A helical minibinder for a leucine-rich protein from Schistocerca

The surface covered by the binder was a stretch of strands and adjoining loops, with aromatic and aliphatic side chains set among charged and polar ones. It belonged to the leucine-rich melanocyte differentiation-associated protein-like protein from Schistocerca, of which this sequence may be a single domain.

Target: MTSLTSHVYVDQRDNADITPYENERLSLVDENLSHMPYNVVDSYGILLKILDLTRNKFKNLDFLSEFPNLTSLILDRNELDSETILPHLPNLQLLWLNYNKVDELFPFIRNLQRSCPNLRFLSMMGNPAAPSYLNGGTVYEHIQYRLFVISWFPHLIHLDDRYVTIHEKKEANRLFCRPFLERLAMRGGVFDTISSVLLAIERYFHRGHNRSTVI

Starting binder: RRRRRRRLRDEYDRAKQAYLAEAERQLALLDDGGDDDDGDPVLSGEAAAAIDELSRVYHEARRRYRAFEEE

In silico complex, binder last:
């Protein structure tokens, strides 16, 4: 049995002066949703640029394919986990997913980069995969997490609670070029020289994050 | 007690909107279409400080509101 609530009474329960839909923005905050209502998709799907779903129970995000023009998506305080995958959202530039249940950074970040390659703002504070003082993570773990994420998003200008600096981008690329080195070493190519491969391996192990033999 | 809950919720909502509005403003400045990975003009430096402060205010407001809800 499908409840055909043709009206989302969200806006009548909101005490705010803000309507649920205005200027290509829709807010469905704190509506106890685990599925996107069909009438919302039909009414607003291609119109929306900004969708705020804060404080719901979303875990599967396949419905987002019905919102192809999103540029900003807020999913704070939902039920996202490391297996959650976003569909392809090529126009998405801002994604907040603070206070979810993501507990493994890889392959979540790779999958996210594939789905949303143009992110400029990303925030995932309060997830187990994002170590910080909020969850008992050390400063070292936090810096590693931050640089790892930066290495996957070349256009990122803001991560979590602070701006991404040029120094951080350079450091992230230096520390996390291992997938490139592995591809270079494994592919070989017809004309790859042994010295080129050995030099790449030597740089990785000797320049070293100096202290950590990471990975 | 109920008035304090509403005040904390309003502060949280305002902080969230301010943070989001500033992020949207910075994104609009980047839509000059260049795909320029040189992403820190002088205005971006001041914008970086502004967004960092708004983010801090937002997370603090959330923390206070959550603590009150658990009474």
């Amino acid at each position: 049995m499908t409840s055909l609530t043709s009206h989302v009474y969200v806006d009548q329960r909101d005490n705010a002066d803000i309507t649920p839909y205005e200027n290509e923005r829709l807010s469905l905050v704190d509506e106890n949703l685990s599925h996107m209502p069909y009438n919302v998709v039909d009414s607003y799907g291609i119109l929306l640029k900004i969708l705020d779903l804060t404080r719901n129970k979303f875990k599967n995000l396949d419905f987002l394919s019905e919102f192809p023009n999103l540029t900003s998506l807020i999913l704070d305080r939902n039920e996202l986990d490391s297996e959650t995958i976003l569909p392809h959202l090529p126009n998405l530039q801002l994604l907040w997913l603070n206070y979810n249940k993501v507990d493994e950074l890889f392959p979540f970040i790779r999958n996210l980069q594939r789905s949303c390659p143009n992110l400029r703002f990303l925030s995932m504070m309060g997830n187990p995969a994002a170590p910080s003082y909020l969850n008992g993570g050390t400063v070292y773990e936090h810096i590693q997490y931050r640089l790892f994420v930066i290495s996957w998003f070349p256009h990122l200008i803001h991560l979590d609670d602070r701006y991404v600096t040029i120094h951080e981008k350079k450091e992230a690329n230096r520390l996390f070029c291992r997938p490139f080195l592995e591809r270079l070493a494994m592919r070989g190519g017809v004309f790859d020289t042994i010295s080129s491969v050995l030099l790449a391996i030597e740089r990785y192990f000797h320049r070293g994050h100096n202290r950590s033999t990471v990975i | 007690r109920r008035r304090r809950r509403r005040r904390l919720r309003d502060e949280y909502d305002r902080a969230k909107q301010a943070y989001l509005a500033e992020a949207e403003r910075q994104l609009a400045l980047l839509d000059d279409g260049g795909d320029d990975d040189d992403g820190d003009p002088v205005l971006s430096g001041e914008a970086a400080a502004a967004i960092d402060e708004l983010s801090r205010v937002y997370h603090e407001a959330r923390r206070r509101y959550r603590a009150f809800e658990e009474e």

The binder had 71 residues, with two helices joined by a loop. Every structure and outcome here came from computation, and none was checked by experiment. Each design was built on the best one so far, called the parent, and the replaced residues were always the binder's.

1. Leucine in place of Asp36 was predicted to be neutral for binding. The starting binder had no reliable placement on the target, and the new leucine, in the connecting loop, only grazed target His155. The starting sequence remained the parent.

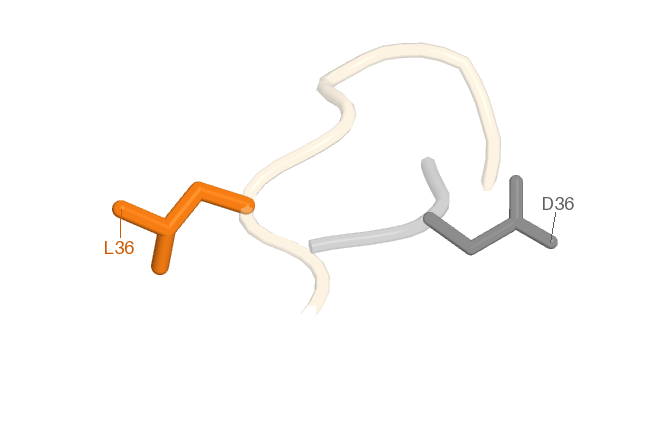
Leucine in place of Asp36, with no target residue near enough to draw; close-ups show old side chains in gray, new ones in orange and target residues in blue. Each close-up shows one of several predicted models, with close polar atoms joined by dashes; the text counts only contacts that most of the models share.

2. The variant with phenylalanine in place of Tyr58 was predicted to engage the target more strongly than the parent. The binder now had a defined pose, with this second-helix ring against target Trp96. Removing the hydroxyl may have spared the cost of burying a polar group. This design became the parent.

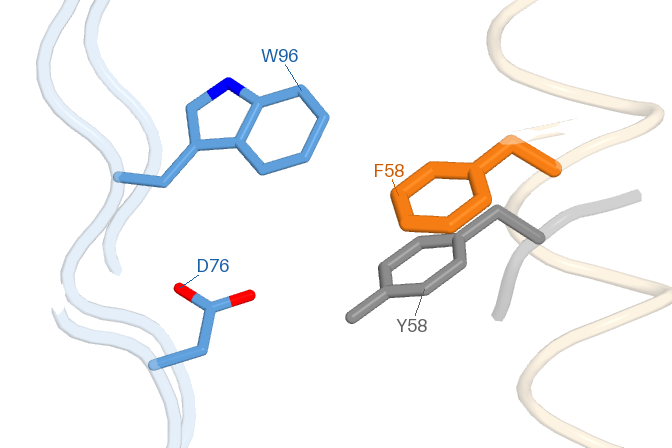
Phenylalanine in place of Tyr58, with target Asp76 and Trp96.

3. With lysine in place of Leu27, isoleucine in place of Asp32 and glutamate in place of Ala48, the binder ranked far below the parent in predicted binding. Its pose became uncertain. Leu27 had lain against target Gln93, Arg120 and Phe121, and Ala48 against target Tyr163, while Asp32 had no lasting contact. Charges at the two packed sites were plausible culprits, though neither was tested alone.

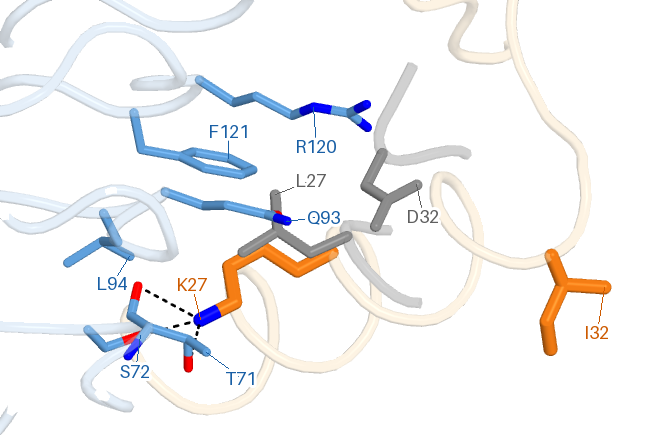
Lysine in place of Leu27 and isoleucine in place of Asp32, with target residues including Gln93, Arg120 and Phe121.

4. Versus the parent, a design with tyrosine in place of Arg14, valine in place of Ile51 and alanine in place of Arg63 was expected to bind worse. No dependable pose emerged. Arg14 had made no regular contact and Arg63 had only brushed target Tyr133, but Ile51 had rested on target Phe121 and His158. The shorter valine may have left a gap there.

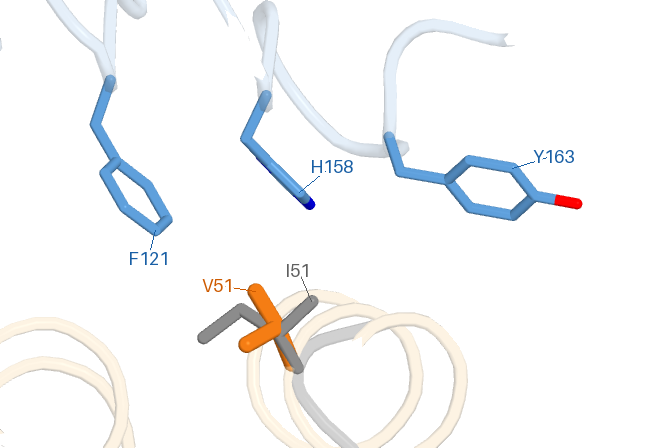
Valine in place of Ile51, with target Phe121, His158 and Tyr163.

5. Arginine in place of Tyr19 was predicted to destabilize binding. From the first helix, the tyrosine had packed against target Trp96 and Phe121 and hydrogen-bonded to His158. With arginine the binder could not be placed reliably, probably because a flexible, charged chain was a poor substitute for a ring among aromatic neighbors.

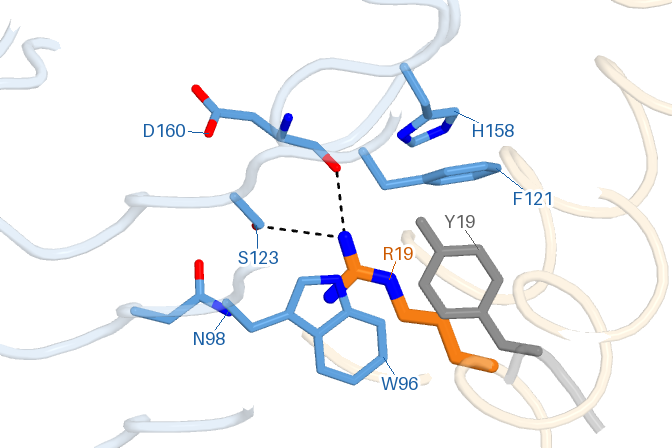
Arginine in place of Tyr19, with target residues including Trp96, Phe121 and His158.

6. The variant with tyrosine in place of Asp13 engaged the target about as strongly as the parent in the model. The aspartate had lacked a steady partner, whereas the tyrosine reached target Asn15 and Ile18, and binder His59 picked up target Met125. The added contacts brought no clear benefit, and the parent was kept.

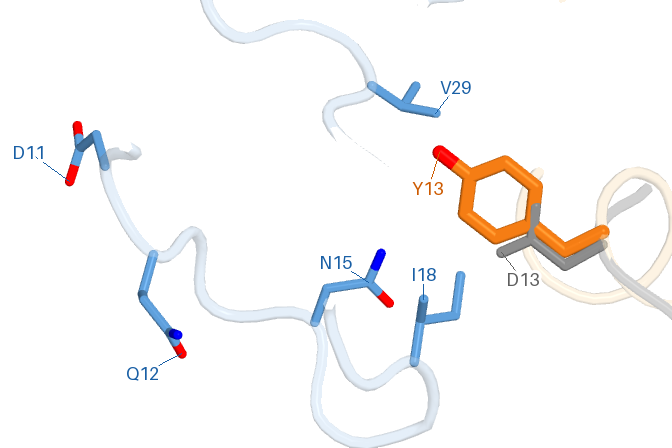
Tyrosine in place of Asp13, with target residues including Asn15 and Ile18.

7. With methionine in place of Asp13 and threonine in place of Leu30, the binder fell below the parent in predicted binding. Its placement was no longer clear. Leu30 had leaned on target Arg120 and Ile157. Since position 13 had just tolerated tyrosine, the smaller, more polar threonine was the likelier cause.

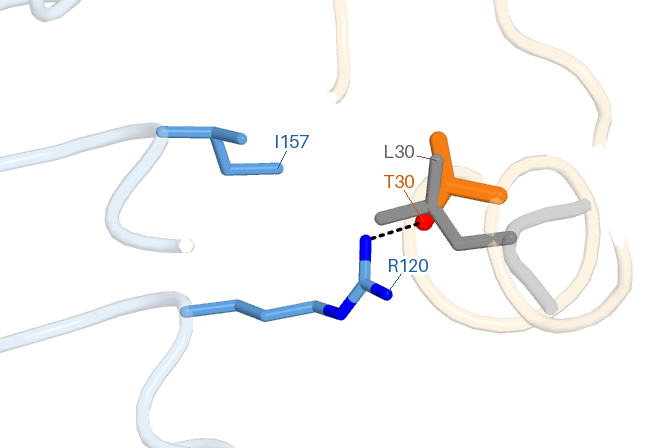
Threonine in place of Leu30, with target Arg120 and Ile157.

8. Compared with the parent, methionine in place of Phe58 was expected to bind worse. The pose that had set the ring against target Trp96 became unreliable. Methionine is also hydrophobic, so this result and the earlier one with tyrosine suggested that the site preferred a flat ring without a polar tip.

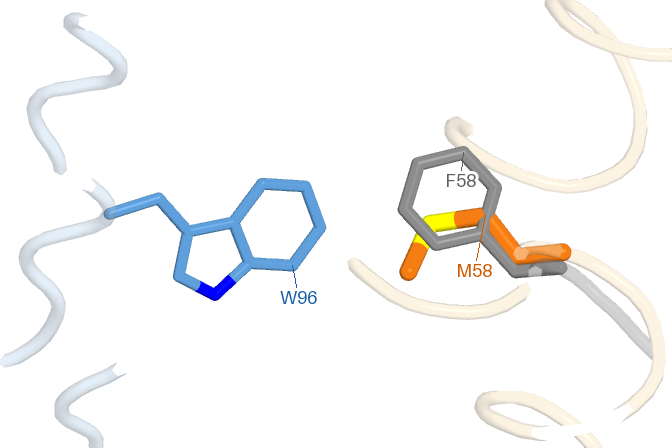
Methionine in place of Phe58, with target Trp96.

9. Asparagine in place of Asp31 together with tyrosine in place of Arg66 was predicted to stabilize binding. Asp31 had only skimmed target Arg120, while the asparagine hydrogen-bonded to target Gln93. Arg66 had packed on target Tyr99 but brought its positive charge close to Arg77; the tyrosine lay against both without that repulsion. Either replacement could have helped, and both passed into the new parent.

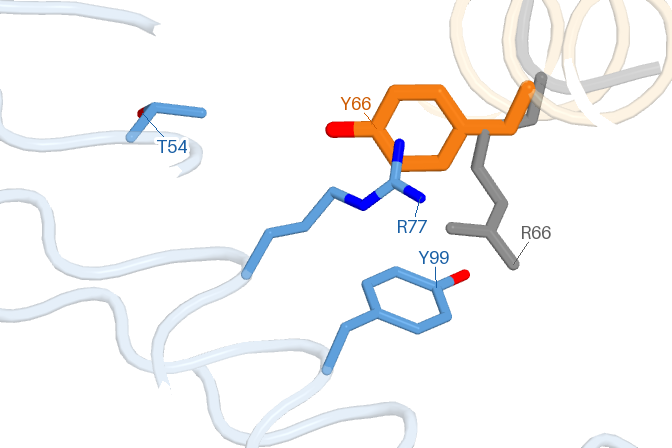
Tyrosine in place of Arg66, with target Thr54, Arg77 and Tyr99.

10. The variant with serine in place of Ala23, isoleucine in place of Leu27 and aspartate in place of Glu70 was predicted to engage the target about as strongly as the parent. Serine kept the contact with target Phe121, and isoleucine kept all of leucine's partners, as suited such conservative changes. Asp70 just reached target Arg77, which lost its salt bridge to binder Glu69. The parent stayed.

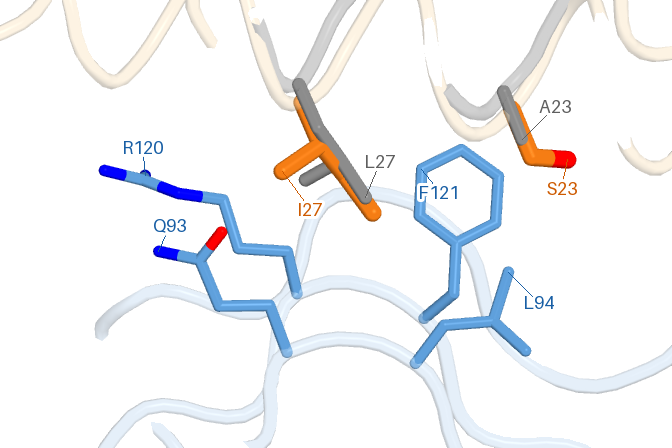
Isoleucine in place of Leu27 and serine in place of Ala23, with target Gln93, Leu94, Arg120 and Phe121.

11. With tyrosine in place of Lys16, the binder ranked far below the parent in predicted binding. The lysine, on the first helix, had formed a salt bridge with target Asp52. A bulky, neutral ring could not pair with that carboxylate, which probably explained why no reliable pose remained.

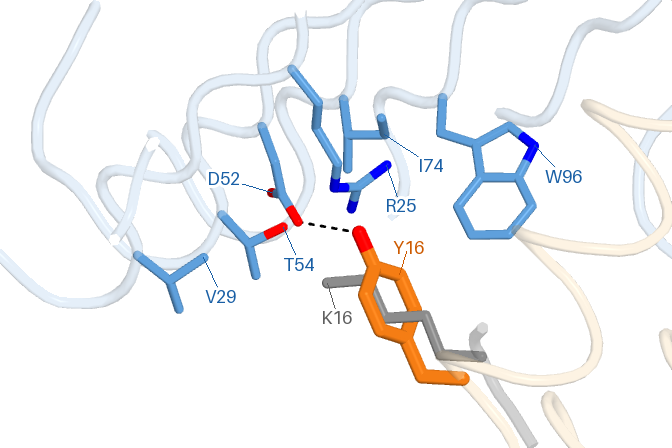
Tyrosine in place of Lys16, with target residues including Asp52 and Thr54.

12. Versus the parent, a design with methionine in place of Leu27, asparagine in place of His59 and glutamine in place of Tyr66 was expected to bind worse. Methionine lost target Arg120, asparagine only brushed target Asp161 where histidine had packed, and glutamine kept target Arg77 but lost Tyr99. Polar links from binder Ser55 and Glu69 also disappeared. The interface had thinned in several places, so no single replacement could be blamed.

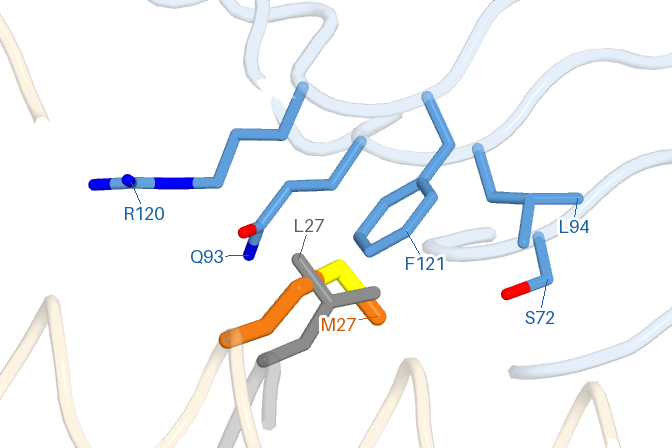
Methionine in place of Leu27, with target residues including Gln93, Arg120 and Phe121.

13. Phenylalanine in place of Tyr19, serine in place of Ala23 and alanine in place of Ser55 were together predicted to stabilize binding greatly. Phenylalanine stayed against target Trp96 and His158 but gave up the hydrogen bond to His158. Alanine packed on target Asp161, whose backbone Ser55 had hydrogen-bonded, and Ser23 remained on target Phe121. Elsewhere, binder Arg62 lost a salt bridge to target Asp76. The contacts did not explain so large a gain, though shedding hydroxyls at 19 and 55 may have made burial cheaper. All three replacements were carried forward.

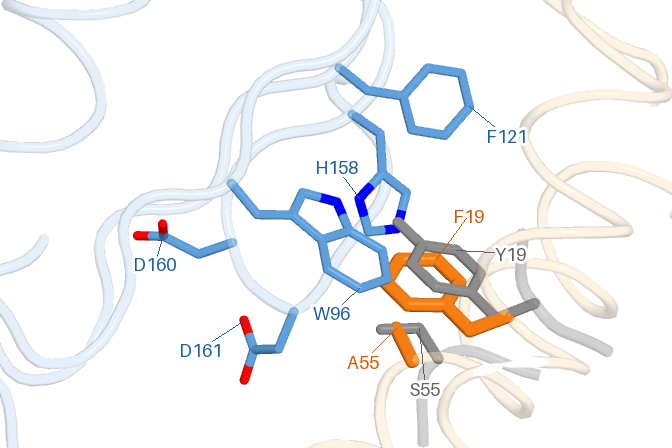
Phenylalanine in place of Tyr19 and alanine in place of Ser55, with target residues including Trp96, His158 and Asp161.

14. The variant with asparagine in place of Lys16 and valine in place of both Ala48 and Ile51 was predicted to engage the target far less strongly than the parent. It had no trustworthy pose. Lys16 had bridged to target Asp52 and hydrogen-bonded to Thr54, so losing its charge and reach was a likely cause. The valines may also have crowded target Tyr163 and loosened the fit on Phe121 and His158.

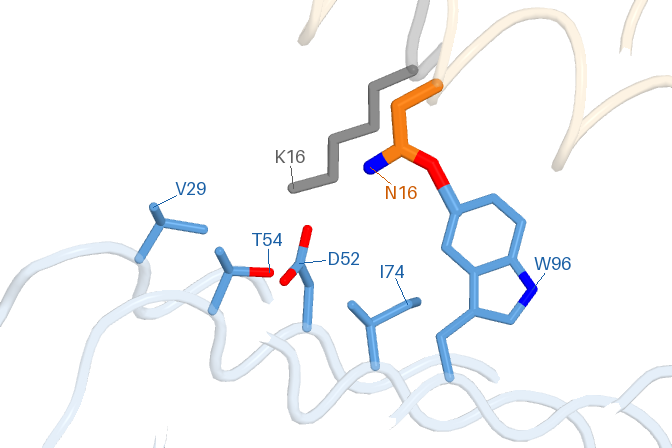
Asparagine in place of Lys16, with target residues including Asp52 and Thr54.

15. With lysine in place of Arg6, threonine in place of Arg9 and leucine in place of Phe19, the binder dropped far below the parent in predicted binding. Positions 6 and 9 had no steady target contact before or after. Leucine still touched target Trp96 but lost His158, which pointed to the missing ring as the probable cause. A restored salt bridge from binder Arg62 to target Asp76 did not compensate.

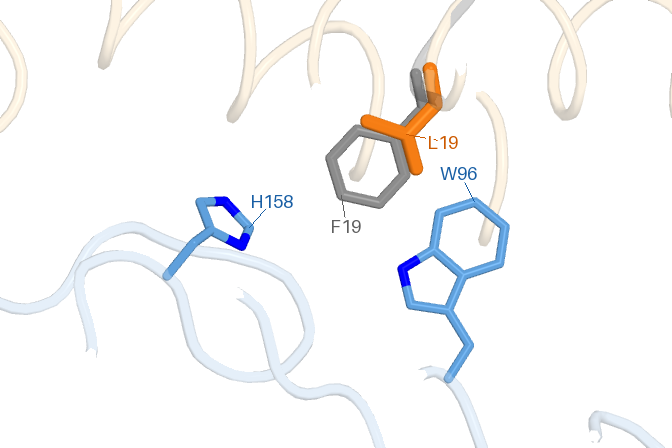
Leucine in place of Phe19, with target Trp96 and His158.

16. Compared with the parent, tryptophan in place of the binder's Asp52 was expected to bind far worse. This second-helix aspartate had hydrogen-bonded to target His158 and the backbone of Tyr163, while nestling against Arg162 and Tyr163. Tryptophan probably could neither fit that space nor accept those bonds, and the pose became uncertain.

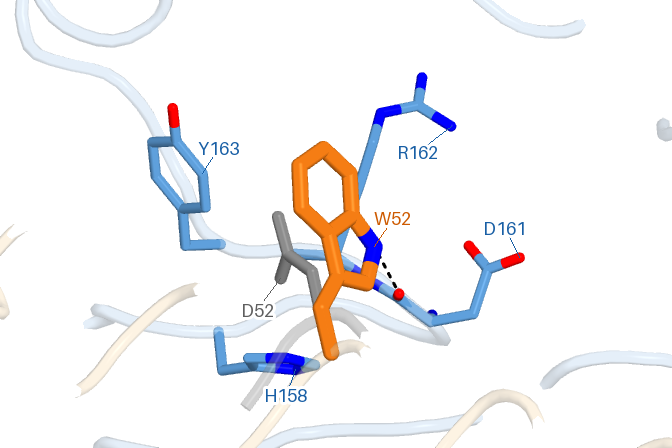
Tryptophan in place of binder Asp52, with target His158, Asp161, Arg162 and Tyr163.

17. Glutamine in place of Arg62 was predicted to stabilize binding. The arginine had lain on target Asn98 and Tyr99; glutamine kept Tyr99 and hydrogen-bonded to target Asp76. Binder His59 also gained a hydrogen bond to target Ser123, and binder Arg63 settled on target Leu134. The shorter, neutral side chain may have let the second helix sit more closely. This design became the parent.

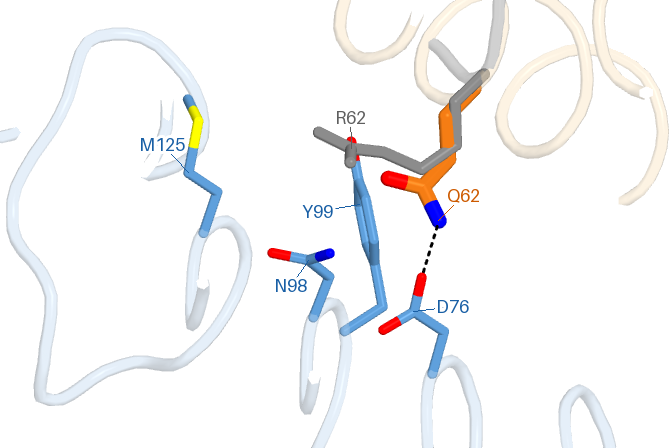
Glutamine in place of Arg62, with target Asp76, Asn98, Tyr99 and Met125.

18. The variant with phenylalanine in place of Leu20 and lysine in place of Arg63 engaged the target about as strongly as the parent in the model. The ring kept target Ile74, Leu94 and Trp96 and added Ile50 and Ser72, while lysine stayed on target Leu134. Binder Glu24 traded its salt bridge with target Arg25 for a hydrogen bond to Ser72, perhaps offsetting the extra packing. The parent was retained.

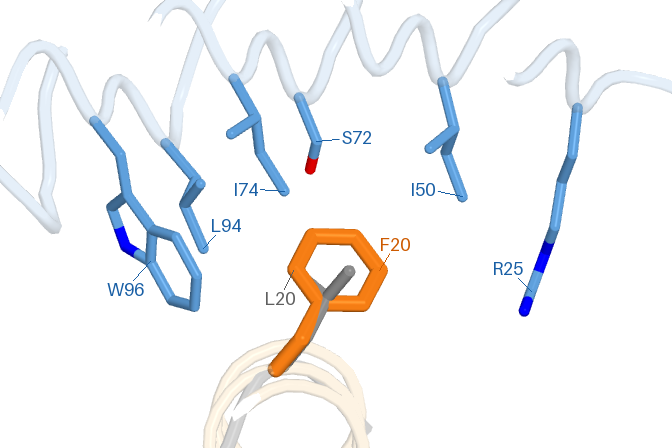
Phenylalanine in place of Leu20, with target Arg25, Ile50, Ser72, Ile74, Leu94 and Trp96.

Design 17 was the best overall, with a confidently modelled interface and far better predicted binding than the start. It carried Phe19, Ser23, Asn31, Ala55, Phe58, Gln62 and Tyr66.

Final binder: RRRRRRRLRDEYDRAKQAFLAESERQLALLNDGGDDDDGDPVLSGEAAAAIDELARVFHEAQRRYYAFEEE

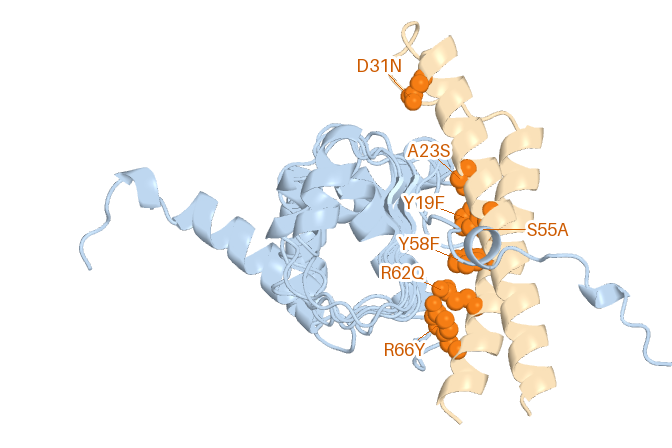
The final complex, with the target in pale blue, the binder in pale orange and side chains that differ from the start as orange spheres.

The predictions favored a hydrophobic center over target Trp96, Phe121 and His158, built from phenylalanine at binder positions 19 and 58 and supported by Leu20, Leu27 and Ile51. Small residues at 23, 48 and 55 accompanied it, although these were changed only in combinations. Around that center they favored matched polar partners: binder Lys16 for target Asp52, binder Asp52 for target His158 and the Tyr163 backbone, and binder Gln62 for target Asp76. Asn31 and Tyr66 were favored as a pair.

The predictions argued against replacing the central rings with non-aromatic chains, or putting bulky rings at binder positions 16 and 52. Less directly, they discouraged charges at 27 and 48, shorter side chains at 30 and 51, and positive charge beside target Arg77. Extra contacts from positions 13 and 20 brought no clear predicted gain.